A lysine on a helix of gacX, a Rho GTPase-activating protein from Dictyostelium discoideum, sits where both chains of our antibody Fv meet the target. Keep it in view as we compare variants, each against the running best. All the structures and binding outcomes here come from computation, not from measurement.

Here is the target: STVEEVNIPLFLHNGFKYIIQHGLGIEGIFRIAGTKDKVKQLQMQLDKGENIDYDASKVDPVDLADLMKIYFRELPDCLLQSDQYDHFISLLTLDRLGQIQKLRELVSSLRPENREMLKQLIWFLGRIAVNSTTNKMSEENLGLVWGPNLLWKGGKAVSTTDMMELMAGAGKIKLIVTLLIEEQEHVF

And here is the starting Fv: VH: QVQLVQSGAEVKKPGASVKVSCKASGYTFTSYYMHWVRQAPGQGLEWMGFIDPSNSYDWYNEKFKGKATMTSDTSASTAYMELSSLRSDDTAVYYCARGYDDYDAWFDYWGQGTTVTVSS VL: DIVMTQSPSTLSASVGDRVTITCKADENIDSYLAWYQQKPGKAPKLLISDASKLQSGVPSRFSGSGSGTEFTLTISSLQPDDFATYFCQQYNSEPWTFGQGTKLEIK

Modelled complex:
């Protein structure tokens, strides 16, 4: 990095490799639900700081996919940083080239650890999307699924906000994540 | 008020196909999955699959893959399920049912059901 | 596929009775279980999610309990409107599966 060496958690690094090896052909990966009690058990192992040997435990890639989404959703702040929410949403008012340019600026302004994690995640999602004829997970489908896990408004209670506003925001976040995947060569 | 209104009863011969509609109102159609559940005479409920109206992603219980096709028309707020190559054991009531997403797969609103009768 | 088995298949009871319906899963489903009520000619109605979470508008005489493989639906004081068929449903693992139903009849 430009400031300091930045790494991603080992479980994600190994998880990306495992899904690339075993999950690229799974129809609906990241979209279909994992087996919830097994995902809960994996999460408990992760919370205890245990290494998970995915091959030895024969982990279902669908369960691991859910674990990954849960990890991002439970970060103290979202990966794209909740104080940048309005800036990300506003880029959708620009034409495609302007969107790419603004997205590059926003990504470069993220904290280094968030930017590195985002770069590796988006690269990984791109690998899933390349196989979309088999797994049915296009950039748009991945954007829909991953959007809520990567960006939200900070600190608000859902009950104080109109459900329609939350649904409208989800559609816009989908487009932002789709753009990240489609244009990653120009953004990172 | 959330409402799911299904098309009327159908009587079909073996080998035919049928398309059941489910018109949604009272909520943002593209924000929820639409599931299909069947209830055969003398049997319980069986989950068949879903359609995500926001991107037309369809997903099936393996038992119904190749038998059912699930689609939607967002401009009409309507989901459809087509059954092909009908057999007498396809005779059942077919329900559409709303689910929030693939994680919370309990169904909070149901259509009134469409009876499909396949008689030889 | 996770098999959900309900007992009893049919239950006769009187208004005011306390009624208990049991649902067993052949695998651990933690608390990912819902209960539905279905009256003749009508669609199912969701009563309970997450094994014990009562849905909005459902009378407080309905309660659910259990975790793992064994679950119960209890109606504390049966009312005339409660005579129906009841189904449990698991959503721990696809495909989502239902119990065969318990028909609650008026005595």

We number sequentially along each chain, which makes that lysine K36. Antibody residues carry the label VH or VL, and unlabelled residues belong to gacX. At the start, CDR-H2 faces the target's R31 and K136, CDR-H3 and CDR-L3 converge on K36, and CDR-L1 reaches D37 and K40.

We begin in CDR-H2 with VH D52Y, which is predicted to be very harmful. The aspartate forms a salt bridge with the target's R31, and with tyrosine there the Fv has no reliable placement. A bulky, neutral ring is probably a poor substitute for the charge that pairs with this arginine.

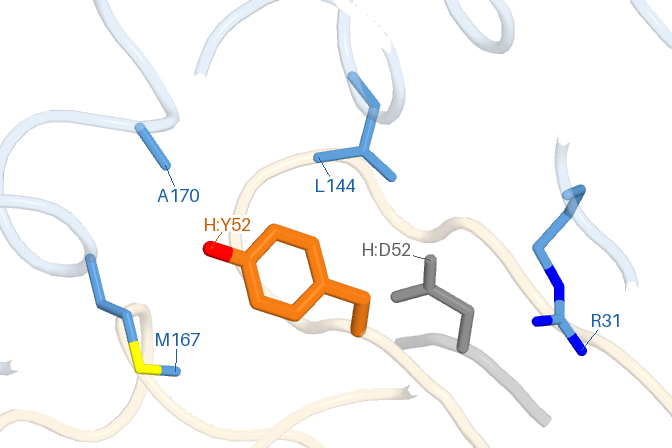
VH D52Y, with the old side chain in gray, the new one in orange, and target residues R31, L144, M167 and A170 in blue. Throughout, dashed lines are the polar contacts of just the one model drawn; the text follows the consensus of the predictions, so the two can differ.

Over in CDR-L3, VL N92T is predicted to do great harm. The asparagine residue hydrogen-bonds to the backbone of K36 and D37, and to the D37 side chain too. Threonine is shorter and branched, so it may be unable to reproduce that network, though its complex is too uncertain to inspect.

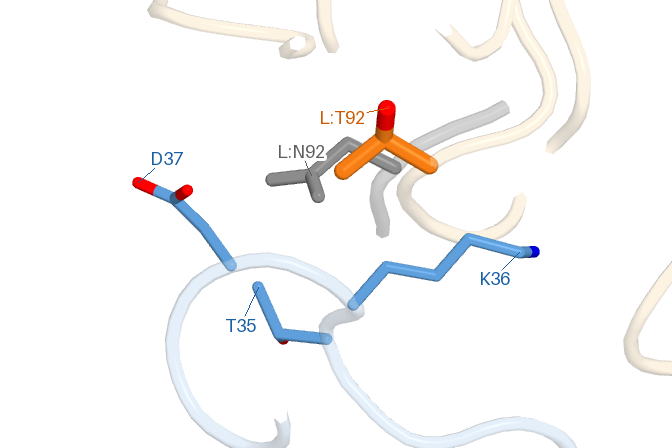
VL N92T beside the target's T35, K36 and D37.

VH F50Y, in CDR-H2, comes out as harmless in the prediction, with no real gain. Neither ring keeps a steady hold on gacX. Nearby, VH N55 switches its hydrogen bond from N141 to R31 and CDR-H3 settles against A33, to no net effect. We keep the starting design.

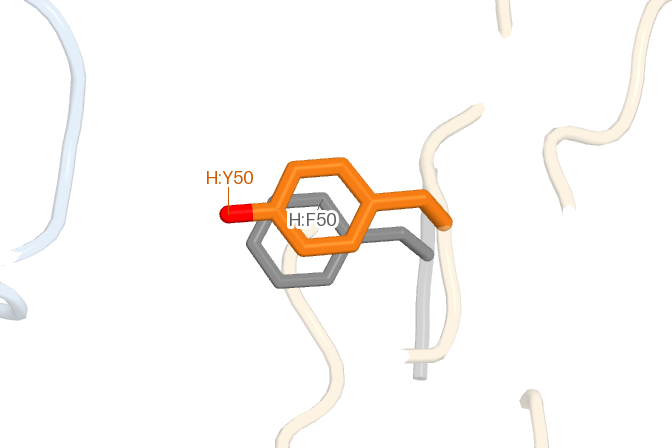
VH F50Y, with no target residue near enough to draw.

At the same position, VH F50W is predicted to be helpful. Tryptophan rests against R31, presumably because its larger ring spans a gap that phenylalanine and tyrosine leave open. VH Y57 also picks up M137 and N141, while VH N55 gives up its bond to N141. This variant becomes the running best.

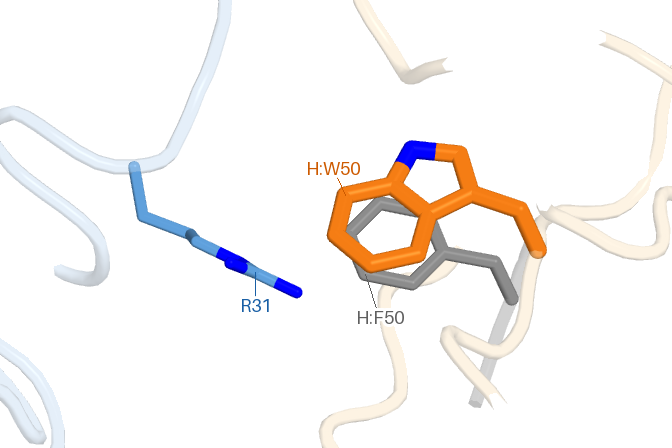
VH F50W and the target's R31.

Further along that loop, the prediction for VH Y57Q is severely harmful. The tyrosine lies across R31, M137 and N141, whereas the glutamine variant finds no dependable fit. A slim, flexible amide likely cannot replace the ring's broad face.

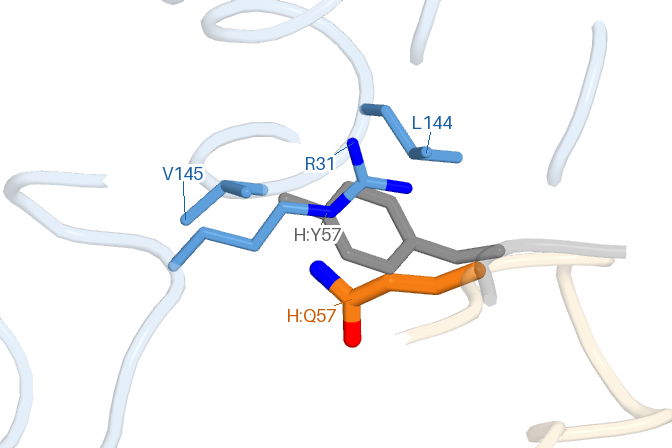
VH Y57Q near the target's R31, L144 and V145, with the old binder overlaid on the new pose.

Now take VL N28K in CDR-L1, predicted to be strongly harmful. Asparagine hydrogen-bonds to D37, and you might expect lysine to pair well with that acid. Yet no convincing complex emerges, which suggests that length and geometry count for more here than opposite charge.

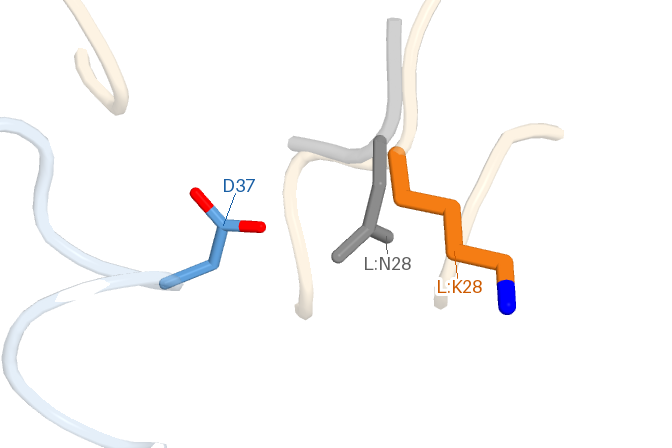
VL N28K and the target's D37.

Back in CDR-L3, VL N92H is predicted to be very harmful. We go from asparagine's bonds with K36 and D37 to a placement we cannot trust. Histidine and threonine can both form hydrogen bonds, so the position seems to need the particular shape of the amide.

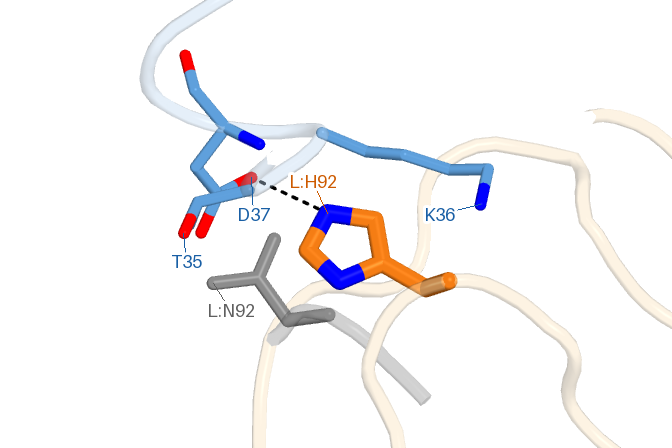
VL N92H with target residues T35, K36 and D37.

For VL D30N in CDR-L1, the predicted harm is large. The aspartate makes a salt bridge with K40; asparagine keeps the size but drops the charge, and the binding mode becomes uncertain. In this design, that ion pair appears to matter.

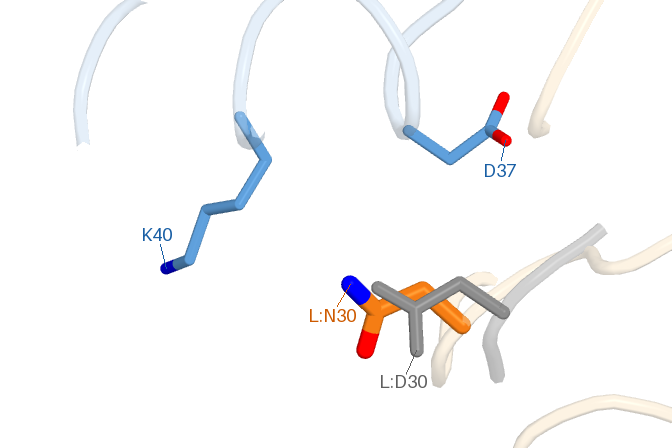
VL D30N beside the target's D37 and K40.

The next variant combines VH W59Y in CDR-H2 with VL E94Y in CDR-L3, and it is predicted to be very helpful. At VH 59, tyrosine keeps tryptophan's contacts with E27 and I32 but lets go of G28. At VL 94, a glutamate that only grazes I32 and A33 gives way to a ring that leans on I32. Elsewhere, VH D102 gains hydrogen bonds to A33 and K36, VH Y103 meets A33, and VL N92 loses a bond to the K36 backbone.

Greasy I32 plausibly prefers an aromatic neighbor to a charged one, but we cannot divide the credit between the mutations. Both go into the running best.

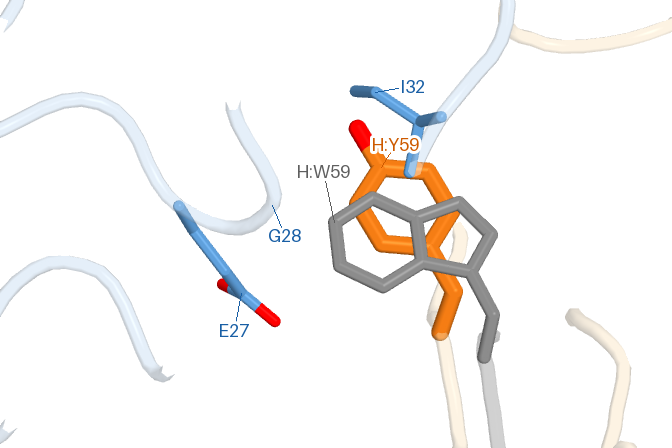
VH W59Y with target residues E27, G28 and I32.

From there, VH Y59S is predicted to be highly harmful. The ring that covers E27 and I32 is gone, and the Fv no longer docks convincingly. Tryptophan and tyrosine both reach this patch, and serine is probably too small.

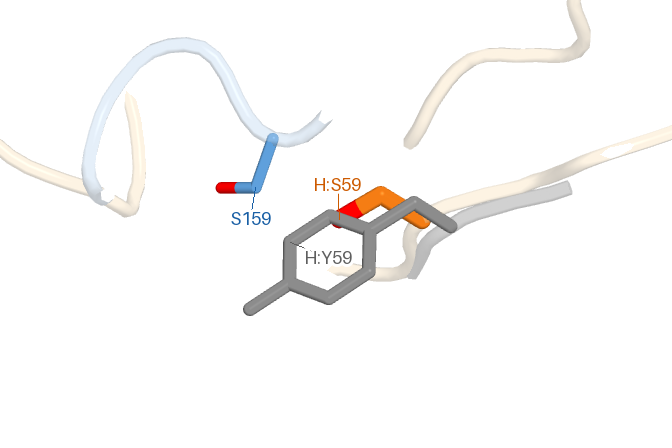
VH Y59S and the target's S159, with the old binder overlaid on the new pose.

Also in CDR-H2, VH N55D is helpful, according to the prediction. In the running best, the asparagine sits against L144. Aspartate instead forms a salt bridge with R31, joining VH D52, and that added pairing is the likely benefit. VH Y57 gains a bond to the K136 backbone, while VH Y33 loses its bond to R31 and VH Y103 releases A33 and D66. We carry this mutation forward.

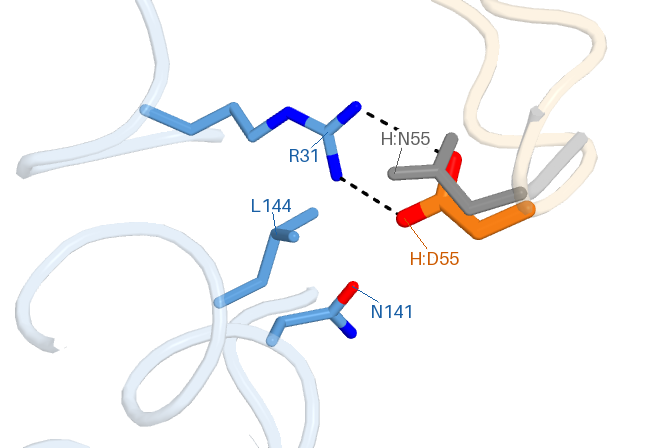
VH N55D among the target's R31, N141 and L144.

Turning to CDR-L1, VL Y32E is predicted to be harmless, though no better. Glutamate lies along K36 as tyrosine does, without forming a salt bridge, so the ring seems dispensable. VH Y103 recovers A33 and D66, and VL Y94 slips off A33. The running best keeps its tyrosine.

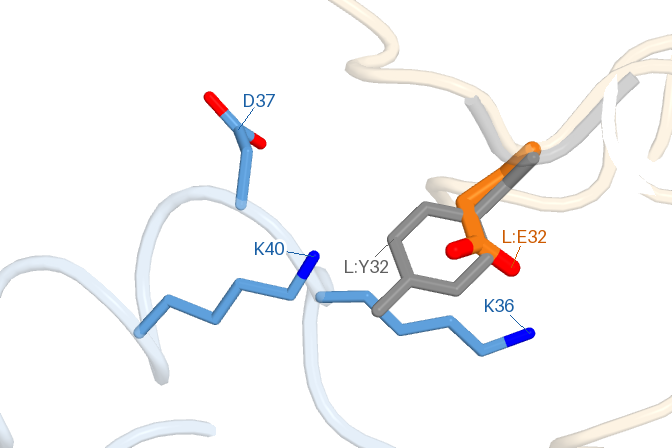
VL Y32E with target residues K36, D37 and K40.

With VH Y57D, the prediction is seriously harmful. By now this tyrosine touches R31, K136, M137 and N141 and bonds to the K136 backbone. Aspartate yields no well-defined complex, despite the basic residues nearby. As with glutamine, the lost aromatic surface is the likely cause.

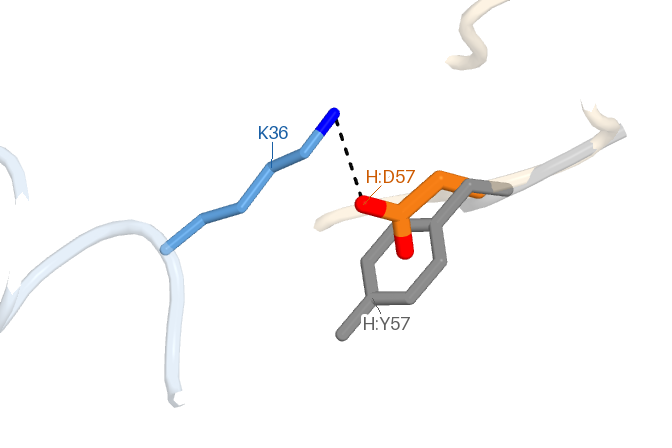
VH Y57D and the target's K36, with the old binder overlaid on the new pose.

We revisit VL D30N on the current running best, and here it is predicted to be harmless. The K40 salt bridge disappears, as does the bond from VL N28 to D37. But asparagine still touches D37, without aspartate's like-charge repulsion. That relief may offset the loss, or the intervening mutations may steady the interface; the contacts don't settle why the two outcomes differ. With nothing gained, the aspartate stays.

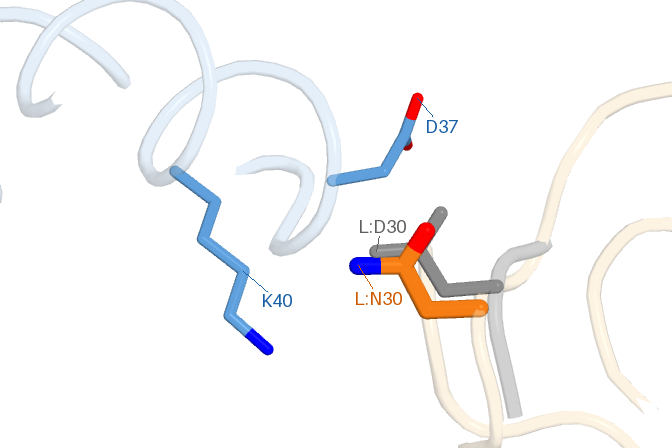
VL D30N with target residues D37 and K40.

The best design overall carries VH F50W, VH N55D, VH W59Y and VL E94Y. Its predicted binding is far better than that of the start, and its interface is modelled with confidence.

Here is its sequence: VH: QVQLVQSGAEVKKPGASVKVSCKASGYTFTSYYMHWVRQAPGQGLEWMGWIDPSDSYDYYNEKFKGKATMTSDTSASTAYMELSSLRSDDTAVYYCARGYDDYDAWFDYWGQGTTVTVSS VL: DIVMTQSPSTLSASVGDRVTITCKADENIDSYLAWYQQKPGKAPKLLISDASKLQSGVPSRFSGSGSGTEFTLTISSLQPDDFATYFCQQYNSYPWTFGQGTKLEIK

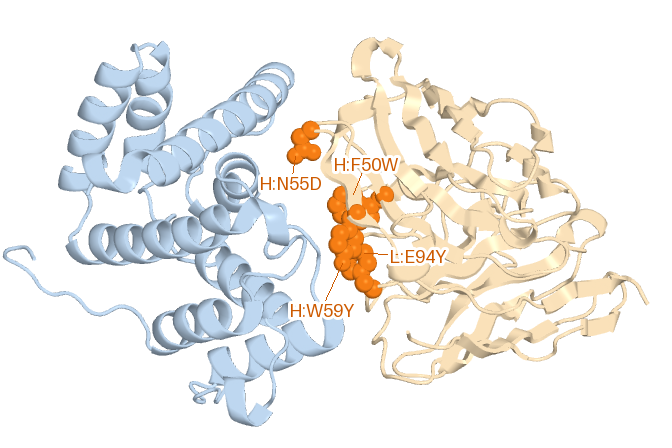
The whole final complex, with gacX in pale blue, the Fv in pale orange, and side chains that differ from the start as orange spheres.

So what does gacX want from a binder? Around R31, the predictions favor aspartates at VH 52 and VH 55, with tryptophan at VH 50. They favor a broad ring at VH 57 to span R31 through to N141, and the pair of tyrosines at VH 59 and VL 94 against I32. At K36 and D37, they favor asparagines at VL 92 and VL 28, alongside backbone hydrogen bonds from CDR-H3 and CDR-L3.

There is some freedom at VL 32, and at VL 30 depending on the rest of the design. What the predictions warn against is shrinking the CDR-H2 tyrosines, putting bulk in place of the acid at VH 52, and trading a well-fitted side chain for a charge simply because the opposite charge is nearby.